# Shaping a minibinder for an iron-only hydrogenase system regulator

An arginine, able to offer both charge and a long packing surface, sits midway along a strand of the target, an iron-only hydrogenase system regulator from Bacteroidota. A helix and an acidic loop complete the site.

Target: MKRRILGISVSNQRKVAEKVQKILTTYGCSIRTRLGLNETDDDTESGGLILLELIGDENEWIRLESELSAIEHTELKRMDFSS

Starting 75-residue binder: GPPPPVLIEIKDEDFKVKILASPNGKILAYLIIPKKRNVDVSIKSVDFDEDGNPIVTLLVNGEEKEFSGDELIVQ

This is the structural model for those sequences.
Amino acid sequence: MKRRILGISVSNQRKVAEKVQKILTTYGCSIRTRLGLNETDDDTESGGLILLELIGDENEWIRLESELSAIEHTELKRMDFSS
Amino acid sequence: GPPPPVLIEIKDEDFKVKILASPNGKILAYLIIPKKRNVDVSIKSVDFDEDGNPIVTLLVNGEEKEFSGDELIVQ
């Protein structure tokens, strides 16, 4: 059973949060869990980390990751687990 | 010292949402788990009323929904 956790580090939430949310909405059926951790100091240009637990179709995962990778101020990392 | 953050859980059968927020409305952390296949949820805002009670606005399937009072569990 394949399991993927996708990490999205965002360095400028004001500029990209709407674009990121739109992509997450588009691929909502592939996302079981979304966890957000936001910078605690200043929220104007602050960064954050989004962790996604992906489910379903791996071809959808590829498209989601491709769209997120195109957004400036984001960095993607993934953790893959197999059993 | 500064007032501590609050943990807010929204009571809803279609999703699990927990929010860690400071009393000024800043969202420090959140957890979103849809419970049904066609449910999309995001957090629009957290506000606090005059008595310090939280008011949470979510976007559920593109529509704003406000949660307060008995719709929340606050810790």
């Amino acid at each position: 059973m394949k399991r993927r956790i996708l990490g999205i580090s965002v360095s400028n939430q004001r500029k990209v949060a709407e674009k990121v949310q739109k992509i997450l909405t588009t691929y909502g059926c592939s996302i079981r869990t979304r966890l957000g951790l936001n910078e605690t100091d200043d929220d104007t240009e602050s960064g954050g980390l989004i962790l996604l637990e992906l489910i379903g179709d791996e071809n959808e995962w590829i498209r989601l990751e491709s769209e997120l990778s195109a957004i400036e101020h984001t960095e993607l990392k993934r953790m893959d687990f197999s059993s | 010292g500064p007032p501590p953050p609050v943990l807010i859980e929204i009571k809803d059968e279609d999703f699990k949402v927990k929010i860690l927020a400071s009393p000024n409305g800043k969202i420090l952390a959140y957890l979103i788990i849809p419970k049904k296949r066609n449910v999309d949820v995001s957090i629009k805002s957290v506000d606090f009323d005059e008595d310090g009670n939280p008011i949470v606005t979510l976007l559920v399937n593109g529509e704003e929904k406000e949660f307060s009072g008995d719709e929340l569990i606050v810790q």

That arginine is R34. The binder's third strand pairs with the target's strand through backbone hydrogen bonds to target R34, G36 and N38. All structures and outcomes here are computed rather than measured, so real binding may differ.

## Design 1

What happens when D40N removes a charge from the binder's fourth strand?

Result: Predicted affinity is about level, and the starting design remains the running best. Both side chains rest against target T25 and hydrogen-bond to it, asparagine through the target's backbone, so the charge seems dispensable here.

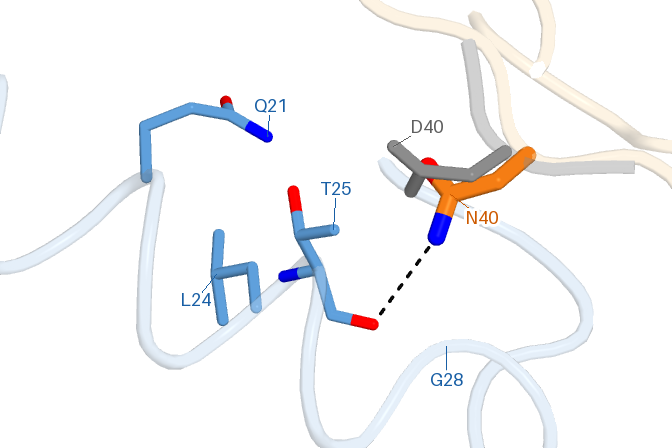
D40N near target Q21, L24, T25 and G28, with the old side chain gray, the new one orange and target residues blue. Only one of the repeated predictions is pictured each time, with dashes for its possible hydrogen bonds; a bond that most other predictions lack is treated as absent in the text.

## Design 2

How does L28F+Y30M, on the binder's pairing strand, fare?

Result: It comes out far behind in the prediction. Backbone bonds survive and phenylalanine reaches target T40, but where tyrosine lay across target R34, L35 and G36, methionine covers only G36. That lost surface is a plausible cause, though the changes are not separated.

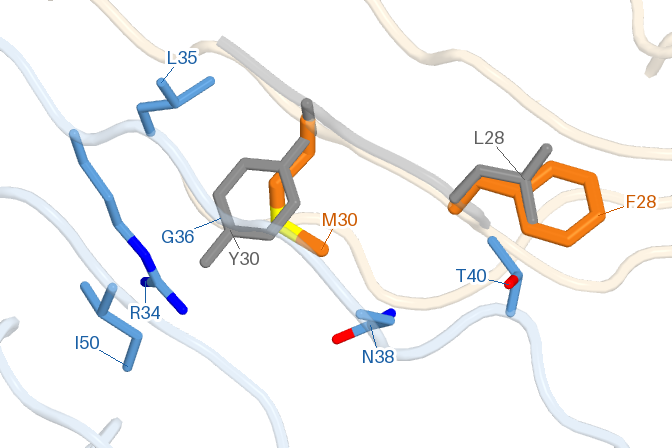
L28F+Y30M beside target R34, L35, G36, N38 and T40.

## Design 3

Can a branched hydrophobic side chain, Y30I, stand in for the ring?

Result: Predicted affinity decreases sharply. The binder no longer has a reliable placement, so new contacts cannot be described. Isoleucine generally suits strands, which suggests tyrosine supplies more than strand stability.

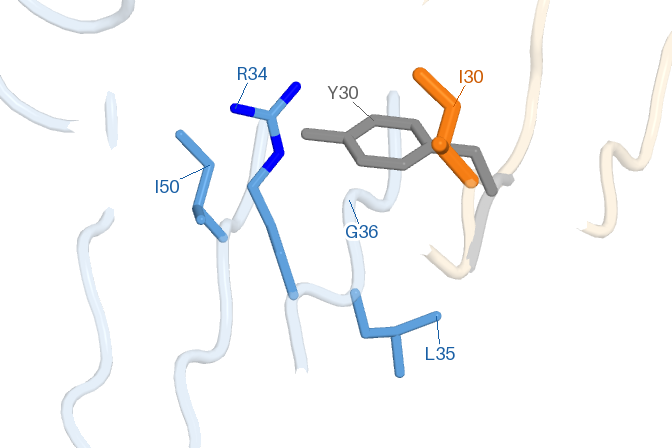
Y30I with target R34, L35, G36 and I50.

## Design 4

What about Y30E, which puts an acid near target R34?

Result: The design underperforms in silico. Glutamate forms a salt bridge with R34 and keeps the contacts with target G36, but gives up packing against R34 and L35. The charge pair apparently cannot fully replace the broad ring.

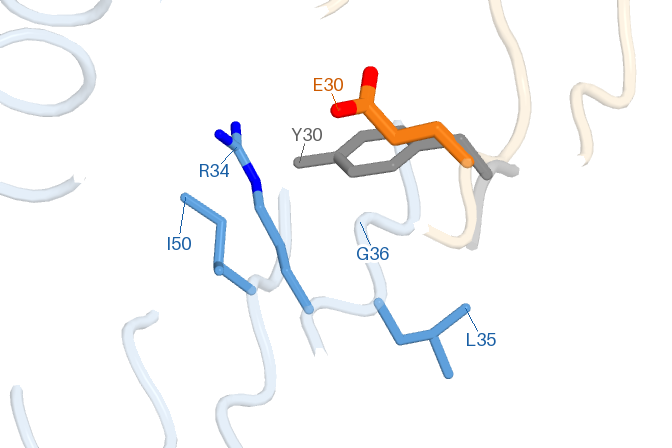
Y30E with target R34, L35, G36 and I50.

## Design 5

Does I27S, in the loop before the binder's pairing strand, matter?

Result: This is expected to be a much weaker binder. Either residue bonds to target N38 through its backbone, so the contacts do not explain the drop. Isoleucine may help hold the loop in shape.

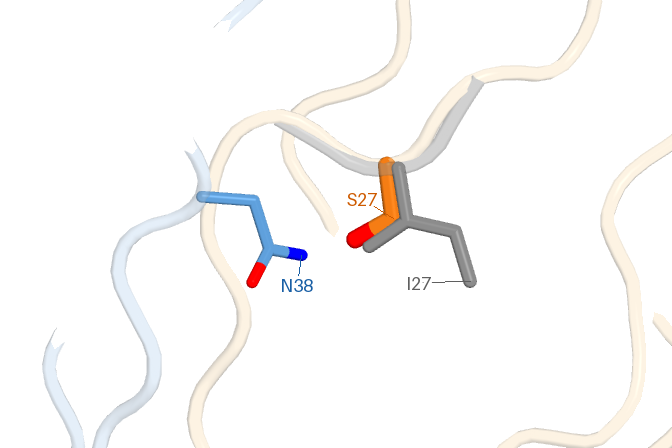
I27S next to target N38.

## Design 6

What follows from K26N+N38L, both in binder loops?

Result: Predicted affinity decreases. Lysine bonded to the backbone of target E39 and leaned on T40, whereas asparagine makes no lasting contact. Binder position 38 has none before or after. Losing hold of the acidic loop may be responsible, although neither change is tested alone.

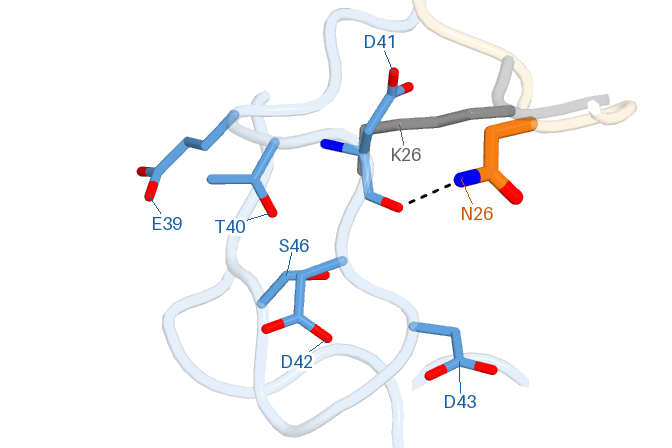
K26N by target E39, T40, D41 and D42.

## Design 7

How does the pairing strand respond to L28S+I33W, which shrinks one side chain and enlarges another?

Result: The pair underperforms badly in silico. Serine retains the backbone bond to target N38, tryptophan meets target R32 where isoleucine met T33, and binder K26 loses its bond to target E39. Either change could be disturbing how the strand sits.

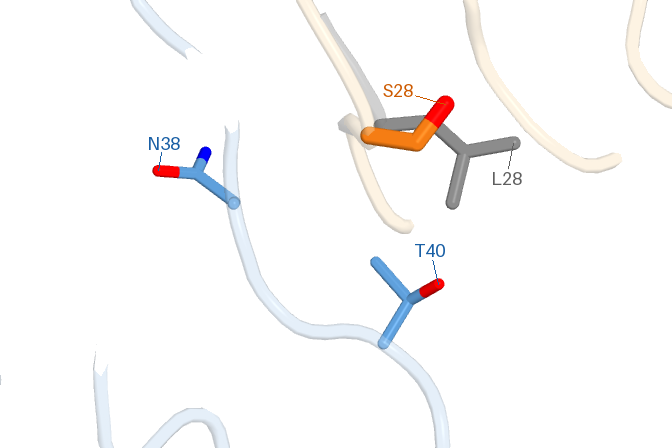
L28S near target N38 and T40.

## Design 8

What does I32D do, directly opposite target R34?

Result: It falls far behind in the prediction. Aspartate keeps the backbone bond and packing with R34 and adds a salt bridge, so the contacts leave the loss unexplained. Aspartate's poor fit to strand geometry may outweigh the attraction.

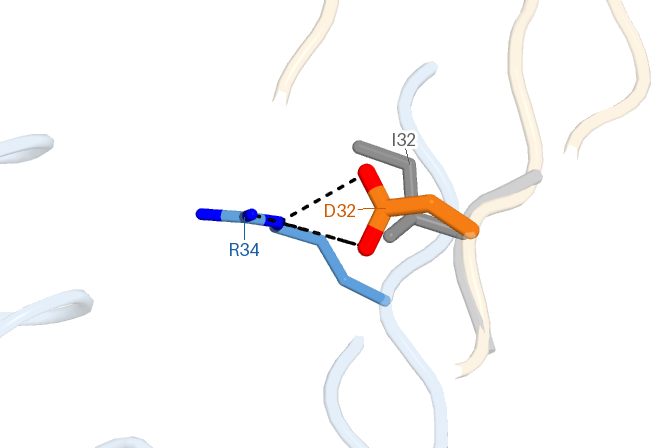
I32D facing target R34.

## Design 9

What comes of P34T at the end of the binder's pairing strand?

Result: Predicted affinity increases, and this becomes the running best. Proline only grazed target I31 and R32. Threonine has the amide hydrogen that proline lacks, and both its backbone and side chain bond to the backbone of R32, which probably helps by extending the pairing. Elsewhere, binder D40 gains a salt bridge with target R34 and stops packing against T25, while binder I33 eases away from target T33.

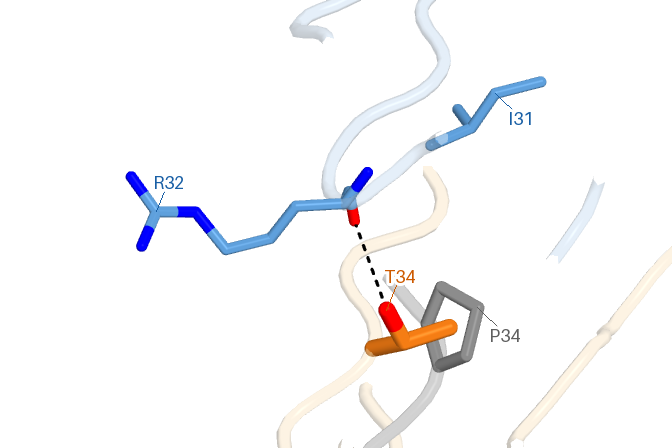
P34T alongside target I31 and R32.

## Design 10

With P34T in place, how does K16S+D40N compare?

Result: It comes out ahead in the prediction, and both changes are kept. Binder position 16, on the second strand, has no stable target contact either way. Position 40 stays against target G28 and trades the R34 salt bridge for a bond to the backbone of target T25. D40N alone was neutral earlier, so the gain could reflect K16S, the new setting or their combination.

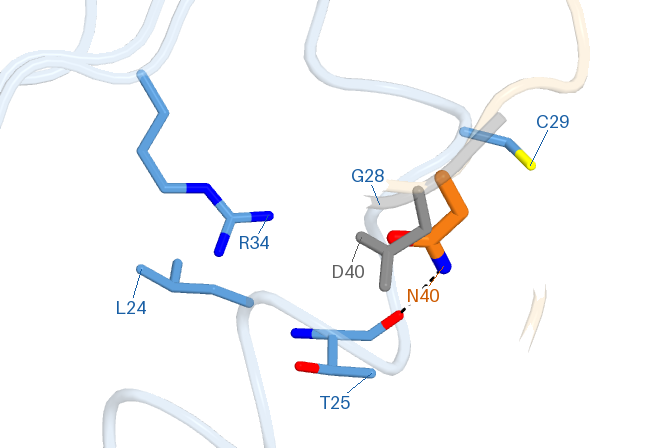
D40N among target T25, G28, C29 and R34.

## Design 11

Does K44L, on the binder's fourth strand, make a difference?

Result: It outperforms the running best in silico and takes its place. Neither lysine nor leucine holds a contact with the target, but nearby binder S42 gains a hydrogen bond to target R34. The benefit looks indirect, perhaps from a steadier strand or less positive charge near the arginine.

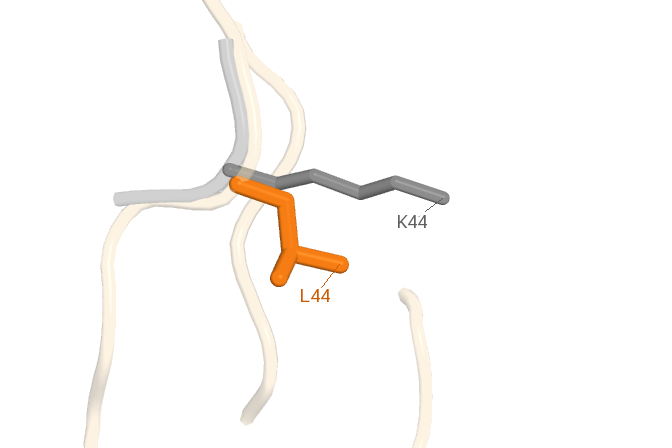
K44L, with no target residue close enough to show.

## Design 12

What if N40F sets an aromatic ring against the target helix?

Result: Predicted affinity decreases steeply. Phenylalanine touches target L24 and T25 as well as G28, but loses the bond to T25's backbone. New hydrogen bonds from binder K26, Y30 and T34 do not rescue it. This spot seems to prefer a small polar group.

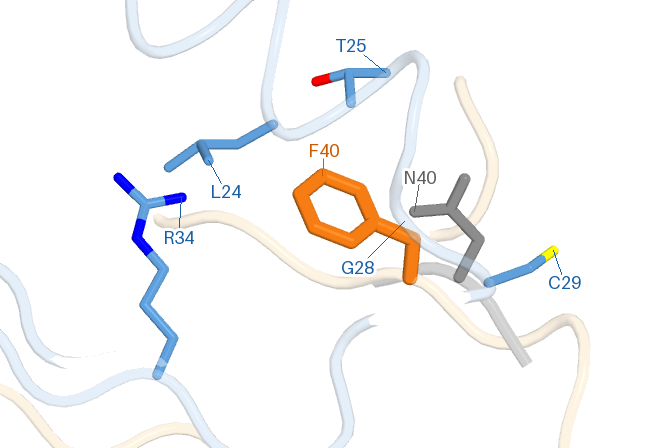
N40F against target L24, T25 and G28.

## Design 13

How does N38M in a binder loop perform?

Result: The prediction is essentially unchanged, and the change is not kept. Methionine, like asparagine, only brushes target C29, consistent with a position on the fringe of the interface.

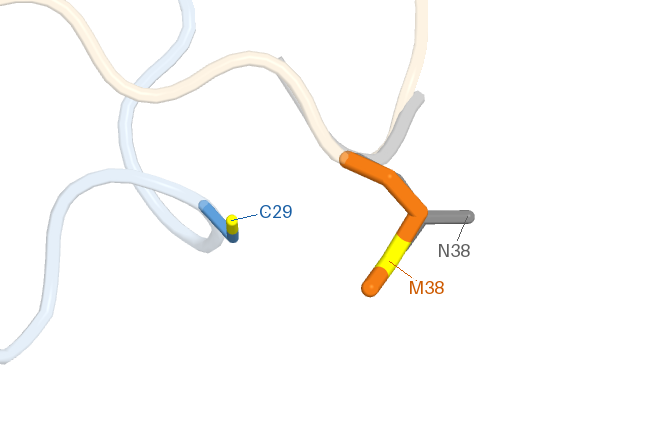
Binder N38M near target C29.

## Design 14

What is the effect of T34I+V39F, in the binder's pairing strand and the following loop?

Result: A far weaker binder is expected. Isoleucine preserves the backbone bond to target R32 and adds packing there, phenylalanine skims target G28 and C29 as valine did, and binder K26 regains its bond to target E39. These contacts offer no explanation, though either larger side chain might strain the binder.

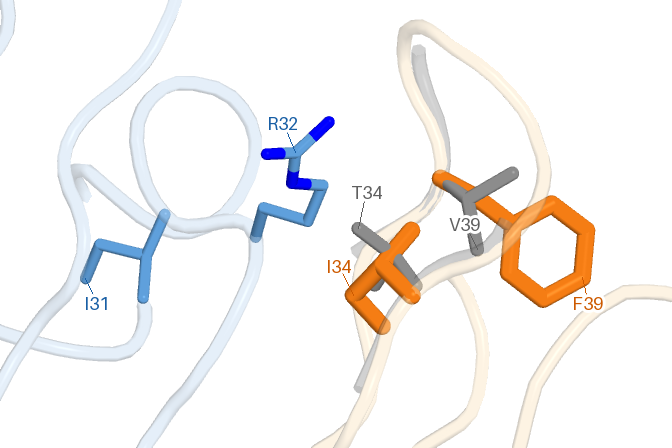
T34I+V39F with target I31 and R32.

## Design 15

Where does K26H+L31W leave the design?

Result: It ends up far behind in the prediction. Binder K26 is only loosely near the acidic loop in the running best, while histidine bonds to target T40's backbone and lies against T40 and D41. On the pairing strand, tryptophan loses leucine's close fit with target L35. That loss may dominate, but the two effects cannot be told apart.

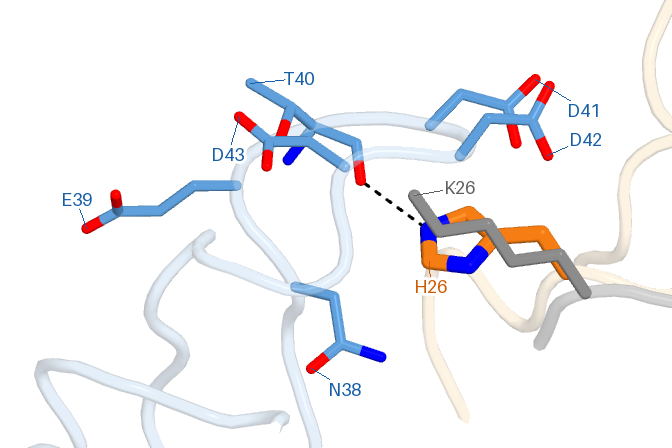
K26H beside target E39, T40, D41 and D42.

## Design 16

What does Y30R+I33V bring to the pairing strand?

Result: It underperforms by a wide margin in silico. Arginine keeps the backbone bond to target G36 but loses tyrosine's packing across target R34 to G36, along with the hydrogen bond tyrosine now makes to target Q21. Valine, like isoleucine, hardly reaches target R32 and T33.

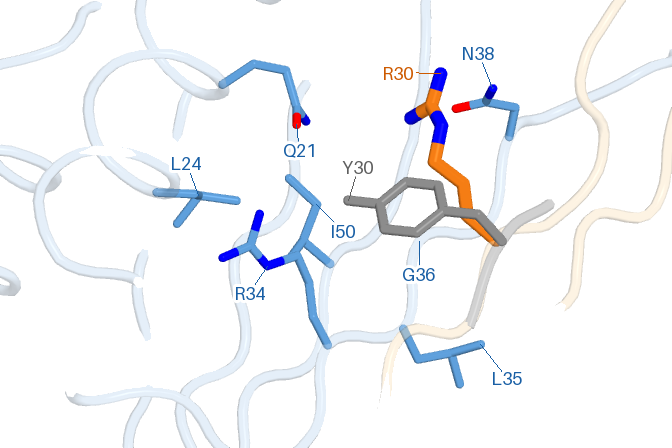
Y30R near target Q21, R34, L35 and G36.

## Design 17

And what does I33V do by itself?

Result: Predicted affinity holds about steady, and the running best stands. Contact with target R32 and T33 stays marginal, while binder K26 picks up its bond to target E39. This points to Y30R as the main cause of the previous drop.

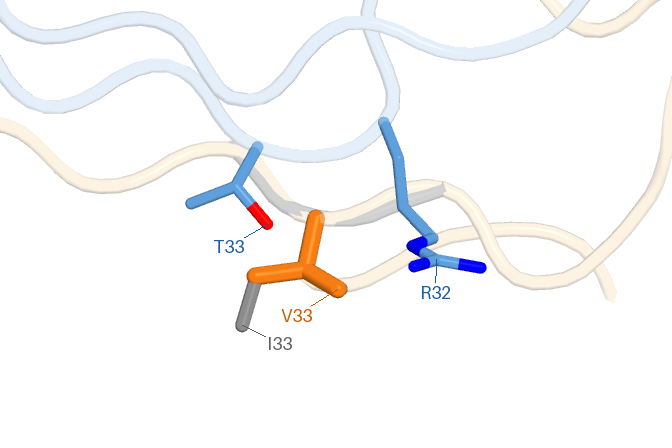
I33V by target R32 and T33.

## The overall best

Design 11, carrying K16S+P34T+D40N+K44L, comes out far ahead of the start in the prediction, with a confidently modelled interface.

Final sequence: GPPPPVLIEIKDEDFSVKILASPNGKILAYLIITKKRNVNVSILSVDFDEDGNPIVTLLVNGEEKEFSGDELIVQ

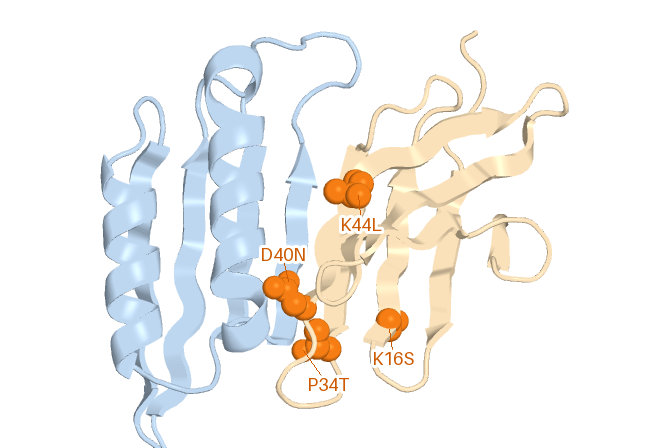
The final complex, with the target pale blue, the binder pale orange and side chains that differ from the start as orange spheres.

## What does this target want from a binder?

The predictions favor a binder strand whose positions 28, 30, 32 and 34 pair with the backbone of target N38, G36, R34 and R32. Position 30 prefers tyrosine, which spans target R34 to G36 and reaches Q21, over every replacement tried. Isoleucine is favored at binder 27 and 32, and threonine over proline at 34. Binder L31 fits against target L35, though it was changed only in a pair.

At the target helix, the predictions favor small polar side chains: binder N40 bonds to target T25, and S42 to target T25 and R34. Leucine is preferred to lysine at binder 44 despite making no direct contact, while positions 33 and 38 tolerate modest changes.

They argue against phenylalanine at binder 40 and against trading Y30 or I32 for an acid, even when a salt bridge to target R34 forms. Added contacts alone do not ensure higher predicted affinity.